Scientist: The target is the DUF3019 domain-containing protein from Colwelliaceae.
Target sequence: MFSKWDIGVVLLTYGFFSTFTVSAQQQPATIMLSTNLSAMPAKCITLTQGRQCFASVTLRWQAPVKGNYCIYQEGKKQALDCWYNQQQNTTTFEFESSKSLQYKLVAYDQDQVIAHALIEVSWVHEASPRKRRWRLF
Starting antibody Fv, VH (H:) and VL (L:), each chain numbered sequentially from its first residue: VH: EVQLQESGAELVRPGTSVKMSCKAAGYTSPFYVIGWVKQRPGHGLEWIGDIMPEFGKTNYNEKFKGKATLTADTSSSTAYMQLSSLTSEDSALYYCARSSVVVKDNDDYWGQGTLVTVSA VL: DIVMTQSPASLSASVGETVTITCRASENIDSDLTWYQQKQGKSPQLLVYNANKLAEGVPSRFSGSGSGTQFSLKINSLQPEDFGSYYCQHINRYPLTFGTGTKLEIK
The structures and binding effects we discuss are all computed; none has been measured. Take the starting design as the reference. In the first round, suppose someone swaps in H:Val103His, in CDR3 of the heavy chain. Is that a predicted upgrade for binding?

Colleague: No, a predicted downgrade, so the reference stays. In the reference, H:Val103 sits against target Gln78 and Leu80, and its backbone hydrogen-bonds with the backbone of target Ala79. With histidine, the model doesn't settle on a trustworthy arrangement, so there are no new contacts to read. My inference is that a more polar ring suits the spot beside Leu80 less well than valine does.

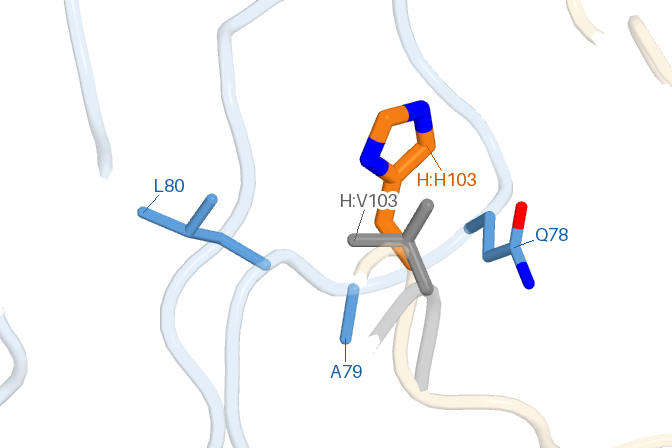
Close-up of H:Val103His, with the old side chain in gray, the new one in orange and target residues Gln78, Ala79 and Leu80 in blue. Throughout, dashed lines are the polar contacts of just the one model drawn; the text counts only contacts that most of the models share.

Scientist: Next round: L:Tyr94Ile, in CDR3 of the light chain. In the model, does it tighten or loosen the complex?

Colleague: Neither; predicted binding is about the same, and the reference is kept. L:Tyr94 lies against target Lys77, while the smaller isoleucine only grazes that lysine. H:Val103 also loses its contact with target Leu80. Since the prediction hardly moves, the tyrosine's contact with Lys77 is probably not essential here.

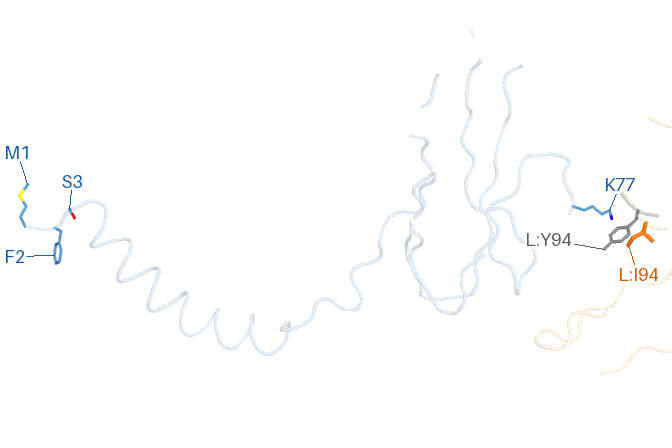
Close-up of L:Tyr94Ile, with target residues Met1, Phe2, Ser3 and Lys77.

Scientist: And H:Asn59Trp, in CDR2 of the heavy chain? Does it improve complementarity with the target?

Colleague: No, predicted binding is unchanged, and the reference stands. H:Asn59 has no lasting contact with the target, and neither does the tryptophan. The modelled pose does shift, but a large aromatic side chain presumably adds little if it finds no partner.

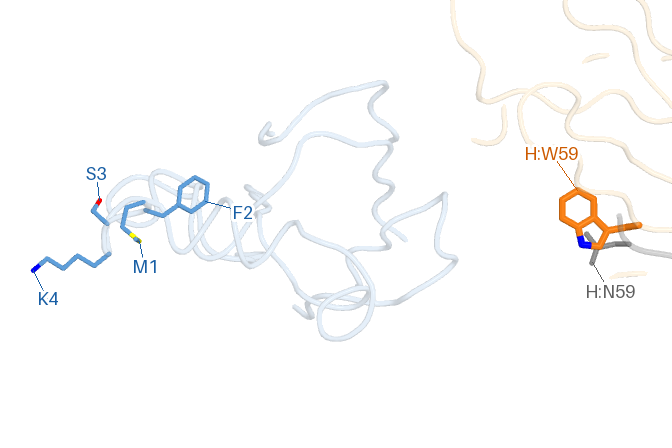
Close-up of H:Asn59Trp, with target residues Met1, Phe2, Ser3 and Lys4.

Scientist: This round has four mutations: H:Phe31Leu + H:Ser100Asp + L:Tyr94Arg + L:Leu96Pro. How would you describe their joint impact?

Colleague: Strongly negative, by prediction, so the reference is untouched. H:Phe31, in CDR1, is surrounded by target Asn68, Cys70, Cys82, Trp83, Tyr84 and Tyr108. L:Tyr94 and L:Leu96 both rest on target Lys77, and H:Ser100 has only a slight contact with target Gln78. The variant's pose is too uncertain to interpret. Leucine is smaller than phenylalanine and has no aromatic ring, which may cost contacts at position 31, but the round can't separate the four mutations.

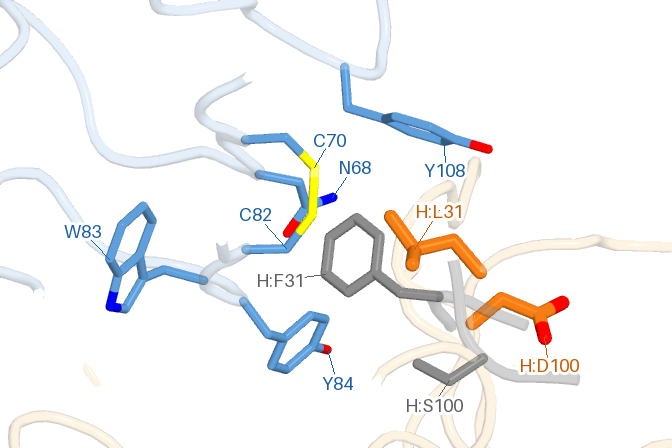
Close-up of H:Phe31Leu and H:Ser100Asp, with target residues Asn68, Cys70, Cys82, Trp83, Tyr84 and Tyr108.

Scientist: Does binding survive H:Phe55Thr, in heavy-chain CDR2?

Colleague: Not intact; it is predicted to weaken, and the reference remains. H:Phe55 packs against target Tyr108. The threonine version gives no reliable pose, so its contacts are unknown. A likely reason is that threonine is too small, and lacks the aromatic ring, to replace phenylalanine beside a tyrosine.

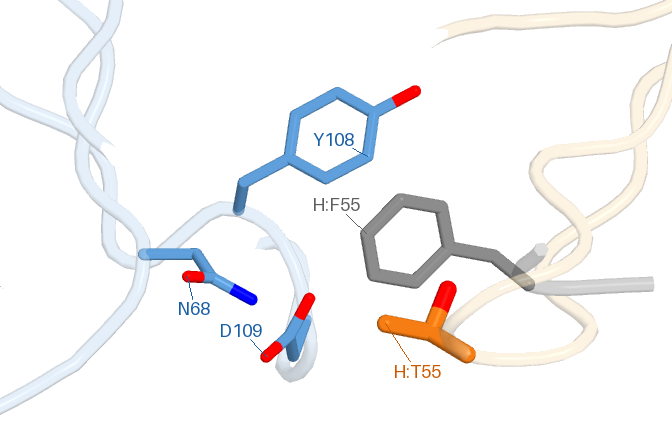
Close-up of H:Phe55Thr, with target residues Asn68, Tyr108 and Asp109.

Scientist: Now H:Asp50Leu, also in CDR2. Is it an upgrade?

Colleague: No, a predicted downgrade, and it isn't carried forward. H:Asp50 makes no stable contact with the target to begin with, and the leucine variant has no dependable pose. The contacts therefore don't explain the result.

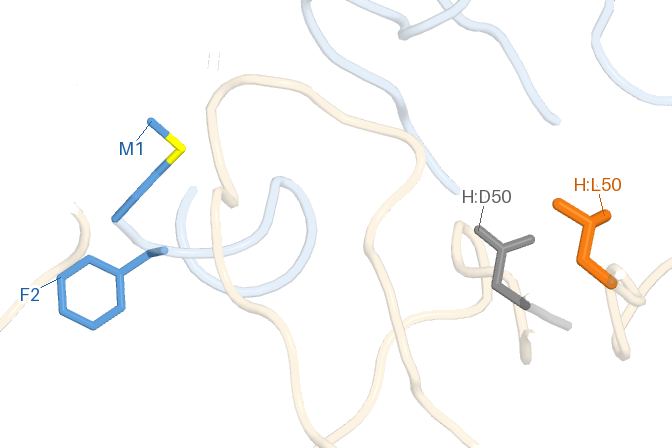
Close-up of H:Asp50Leu, with target residues Met1 and Phe2.

Scientist: Take H:Ser100Asp + L:Asp30Ile + L:Tyr94Phe together. Does the modelled complex get tighter or looser?

Colleague: Neither, as far as the model can tell, so the reference holds. In the reference, L:Asp30, in CDR1, forms a salt bridge with target Lys76. Isoleucine can't do that, and it only skims target Ala29 and Thr30. L:Phe94 packs on target Tyr84 instead of Lys77, and H:Asp100 has no lasting contact. The binder takes a different pose, so the new contacts may offset the lost charge pair. That makes this a poor test of any one position.

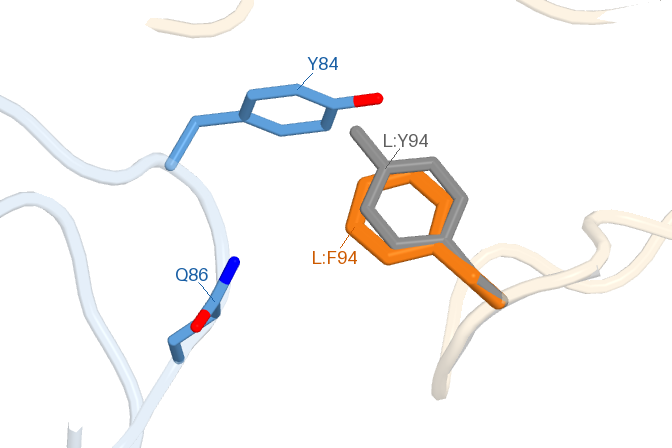
Close-up of L:Tyr94Phe, with the old binder laid onto the new pose and target residues Tyr84 and Gln86.

Scientist: Another triple: H:Phe31Ser + H:Asp50Arg + L:Tyr94Val. Does it improve complementarity?

Colleague: No, predicted binding becomes much worse, and the reference is retained. H:Phe31 has its broad set of target contacts to lose, L:Tyr94 has Lys77, and H:Asp50 has no steady partner. No convincing pose emerges for the variant. Serine is small and polar, so it probably can't fill phenylalanine's place, though the other two mutations may share the blame.

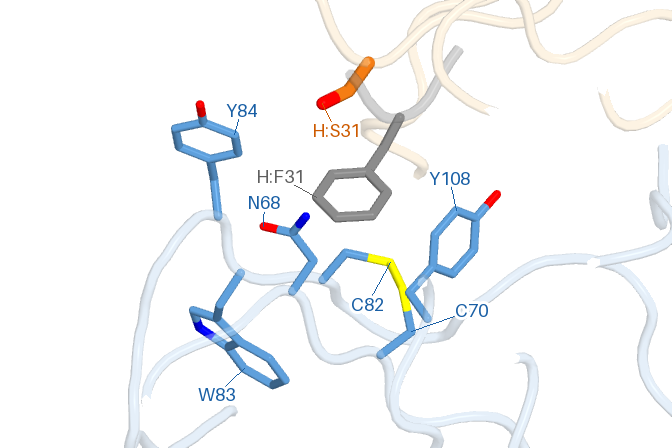
Close-up of H:Phe31Ser, with the variant laid onto the earlier design's pose and target residues Asn68, Cys70, Cys82, Trp83, Tyr84 and Tyr108.

Scientist: L:Asn92Leu, alone, in light-chain CDR3. What is its impact on binding?

Colleague: Strongly positive, by prediction, and it becomes the new reference. L:Asn92 only brushes target Gly75, Lys76 and Lys77. L:Leu92 packs on Lys76, and its backbone hydrogen-bonds with the backbone of Lys77. Elsewhere, the backbone of H:Pro30 gains a hydrogen bond to target Tyr108 and H:Phe55 reaches target Asp111, while H:Val103 loses Leu80. Leucine's nonpolar side chain probably suits the carbon-rich stretch of the lysine better than asparagine's polar one.

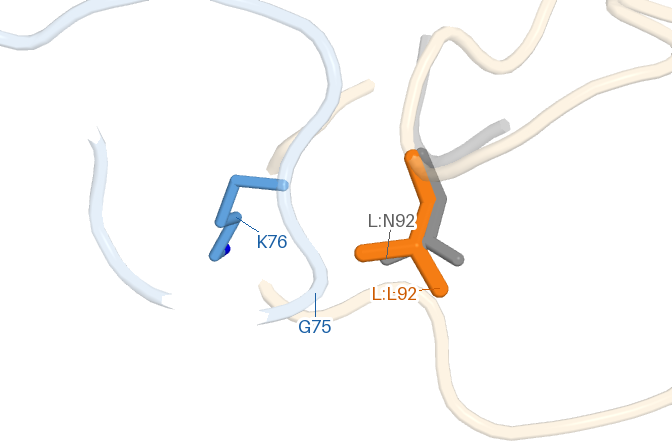
Close-up of L:Asn92Leu, with target residues Gly75 and Lys76.

Scientist: On that reference, does binding survive H:Ser100Tyr + H:Lys104Arg + L:Ile91Trp?

Colleague: Not intact; it is predicted to weaken, so L:Asn92Leu remains the reference. H:Arg104 keeps the lysine's salt bridge with target Asp81, and L:Trp91 still packs on target Gln78, as isoleucine does. H:Ser100's backbone hydrogen bond to Gln78 gives way to a faint contact from tyrosine. The added bulk at positions 100 and 91 may be hard to accommodate, but the mutations aren't separated.

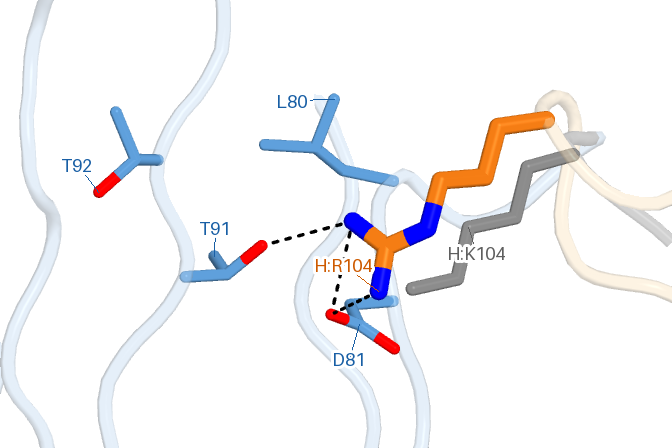
Close-up of H:Lys104Arg, with target residues Leu80, Asp81, Thr91 and Thr92.

Scientist: Then four at once: H:Pro30Leu + H:Ser100Leu + H:Val101Tyr + L:Leu96Glu. An upgrade?

Colleague: No, a predicted downgrade, and the reference doesn't change. There are gains: L:Glu96 forms a salt bridge with target Lys77, and H:Tyr101 hydrogen-bonds to target Tyr72. However, position 30 loses its backbone hydrogen bond to Tyr108, H:Phe55 loses Asp109 and Asp111, and H:Lys57 gives up its salt bridge with Asp111. Losing that charge pair may outweigh the gains, though which mutation causes it is unclear.

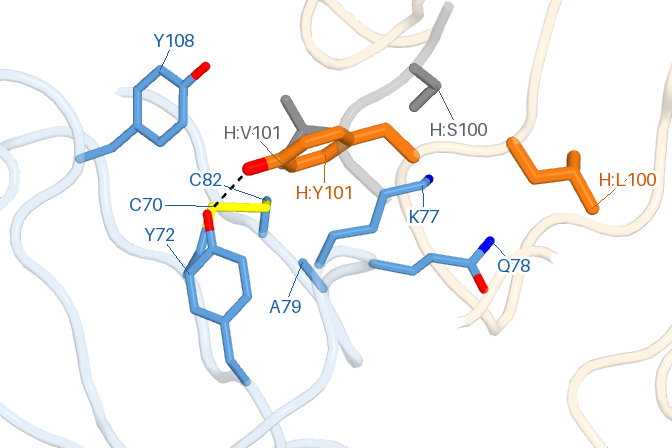
Close-up of H:Val101Tyr and H:Ser100Leu, with target residues Cys70, Tyr72, Lys77, Gln78, Ala79, Cys82 and Tyr108.

Scientist: H:Glu54Val + H:Ser100Pro + L:Ile91Thr: tighter or looser?

Colleague: Tighter, according to the model, and this triple becomes the reference. H:Glu54, in CDR2, sits close to target Asp109, which has the same charge; valine removes that likely repulsion. L:Thr91 hydrogen-bonds to target Gln78, where isoleucine packed. H:Pro100 loses serine's backbone hydrogen bond to Gln78, and H:Phe55 trades Asp109 and Asp111 for Asn68. The gain belongs to the set, not to any one mutation.

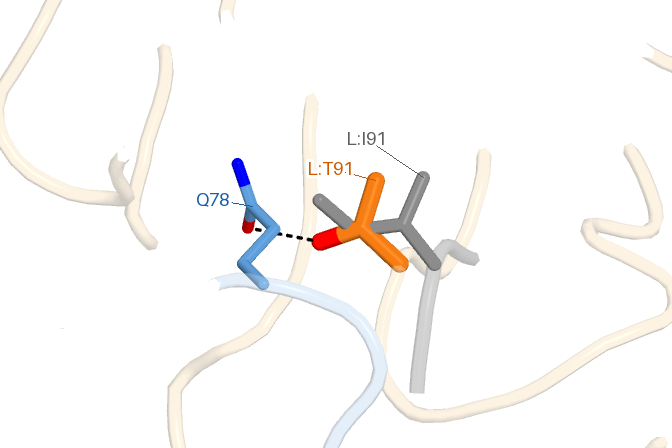
Close-up of L:Ile91Thr, with target residue Gln78.

Scientist: Back to position 55, with H:Phe55Tyr. Does it improve complementarity?

Colleague: No, predicted binding is about the same, and the reference stays. Phenylalanine packs on target Asn68 and Tyr108, whereas tyrosine packs on Gln110 and Asp111. The backbones of H:Pro30 and H:Tyr32 gain hydrogen bonds to Tyr108, but H:Lys57 loses its packing there. Tyrosine keeps the aromatic ring, which may be why it is tolerated.

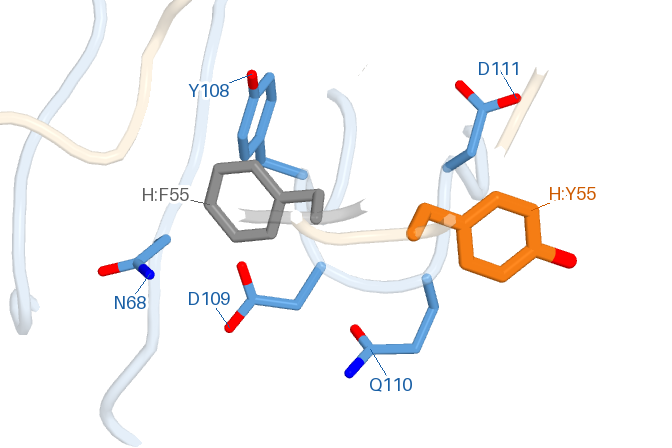
Close-up of H:Phe55Tyr, with target residues Asn68, Tyr108, Asp109, Gln110 and Asp111.

Scientist: And H:Val103Pro by itself? What impact would you expect?

Colleague: Negligible, by prediction, so it isn't adopted. Proline still packs on target Gln78 but loses the backbone hydrogen bond with Ala79. H:Phe55 loses Asn68 and Tyr108, while H:Val54 gains Tyr108 and Asp109. These changes may roughly cancel, and proline at least stays nonpolar like valine.

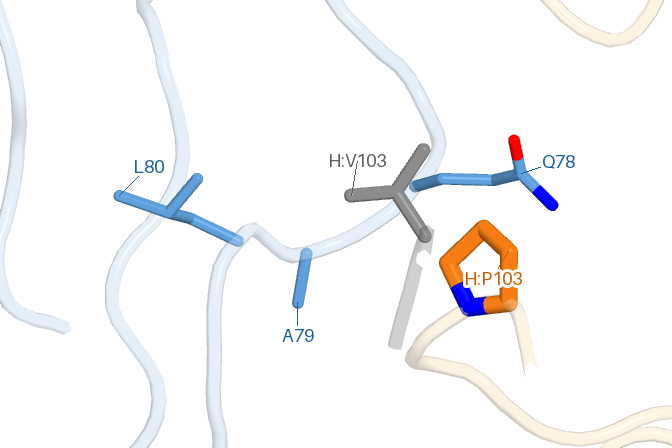
Close-up of H:Val103Pro, with target residues Gln78, Ala79 and Leu80.

Scientist: Does binding survive H:Ser29Val + L:Asp32Ser + L:Arg93Tyr?

Colleague: No, it is predicted to weaken greatly, and the reference is kept. L:Asp32, in CDR1, has a salt bridge with target Lys76, and serine has no steady contact. L:Leu92 also loses its backbone hydrogen bond with Lys77. Position 29 touches nothing lasting before or after, and position 93 has only marginal contacts. The lost charge pair is a plausible cause, but it isn't isolated.

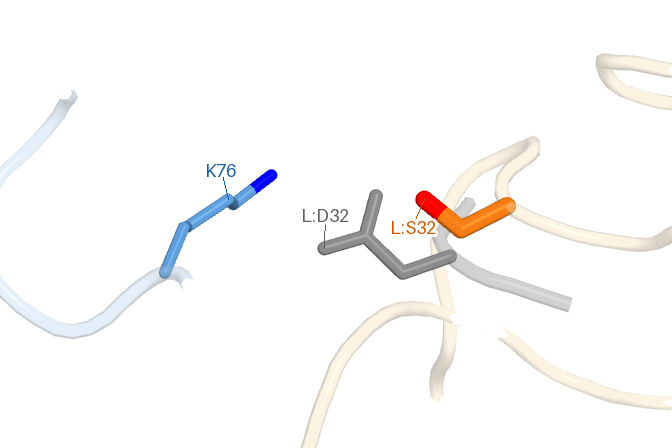
Close-up of L:Asp32Ser, with target residue Lys76.

Scientist: Consider H:Val33Thr + H:Val103Pro + H:Asp108Asn + L:Ser31Lys. Would that be an upgrade?

Colleague: Yes, a predicted upgrade, and it replaces the reference. H:Pro103 again packs on Gln78 without the backbone hydrogen bond to Ala79. H:Thr33 lightly touches target Lys77, H:Asn108 and L:Lys31 have no lasting contact, and L:Thr91 now packs on Gln78 too. H:Val103Pro alone was neutral on the same reference, so the gain needs at least one of its companions. The contacts don't show which.

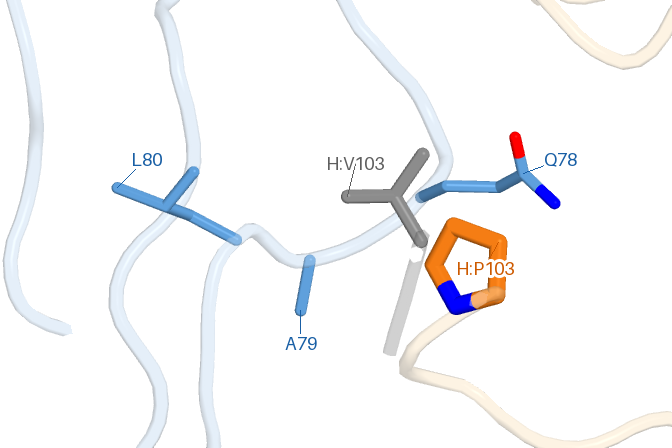
Close-up of H:Val103Pro, with target residues Gln78, Ala79 and Leu80.

Scientist: So which design is the overall best?

Colleague: That one, predicted to bind far better than the starting design.
Best design, VH and VL: VH: EVQLQESGAELVRPGTSVKMSCKAAGYTSPFYTIGWVKQRPGHGLEWIGDIMPVFGKTNYNEKFKGKATLTADTSSSTAYMQLSSLTSEDSALYYCARSPVVPKDNDNYWGQGTLVTVSA VL: DIVMTQSPASLSASVGETVTITCRASENIDKDLTWYQQKQGKSPQLLVYNANKLAEGVPSRFSGSGSGTQFSLKINSLQPEDFGSYYCQHTLRYPLTFGTGTKLEIK

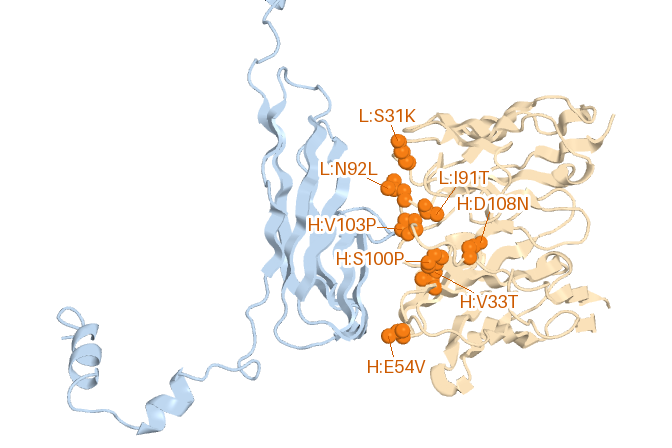
The whole final complex, with the target in pale blue, the binder in pale orange and the side chains that differ from the start as orange spheres.

Scientist: What does this target want from a binder, then?

Colleague: The predictions favor a large aromatic side chain at H:31, among target Asn68, the cysteines, Trp83, Tyr84 and Tyr108; leucine and serine appeared only in much weaker sets. At H:55 they favor an aromatic too: tyrosine holds up where threonine does not.

The clearest single lesson is leucine at L:92, against Lys76. Acids at L:30 and L:32 pair with that same lysine. Keeping L:Asp32 looks prudent, while the case for L:Asp30 is weaker, since a set without it came out neutral in another pose.

Near target Asp109 and Asp111, the model favors H:Lys57 and no acid at H:54, though valine there was tested only in a set. A positive charge at H:104 pairs with Asp81. At H:103, a small nonpolar residue seems safer than histidine. Threonine at L:91 and proline at H:100 came with a gain, whereas bulkier residues there came with losses, always in combination. L:94 looks more forgiving, as isoleucine alone is neutral. H:Asp50 is best left alone, even though its contacts don't say why.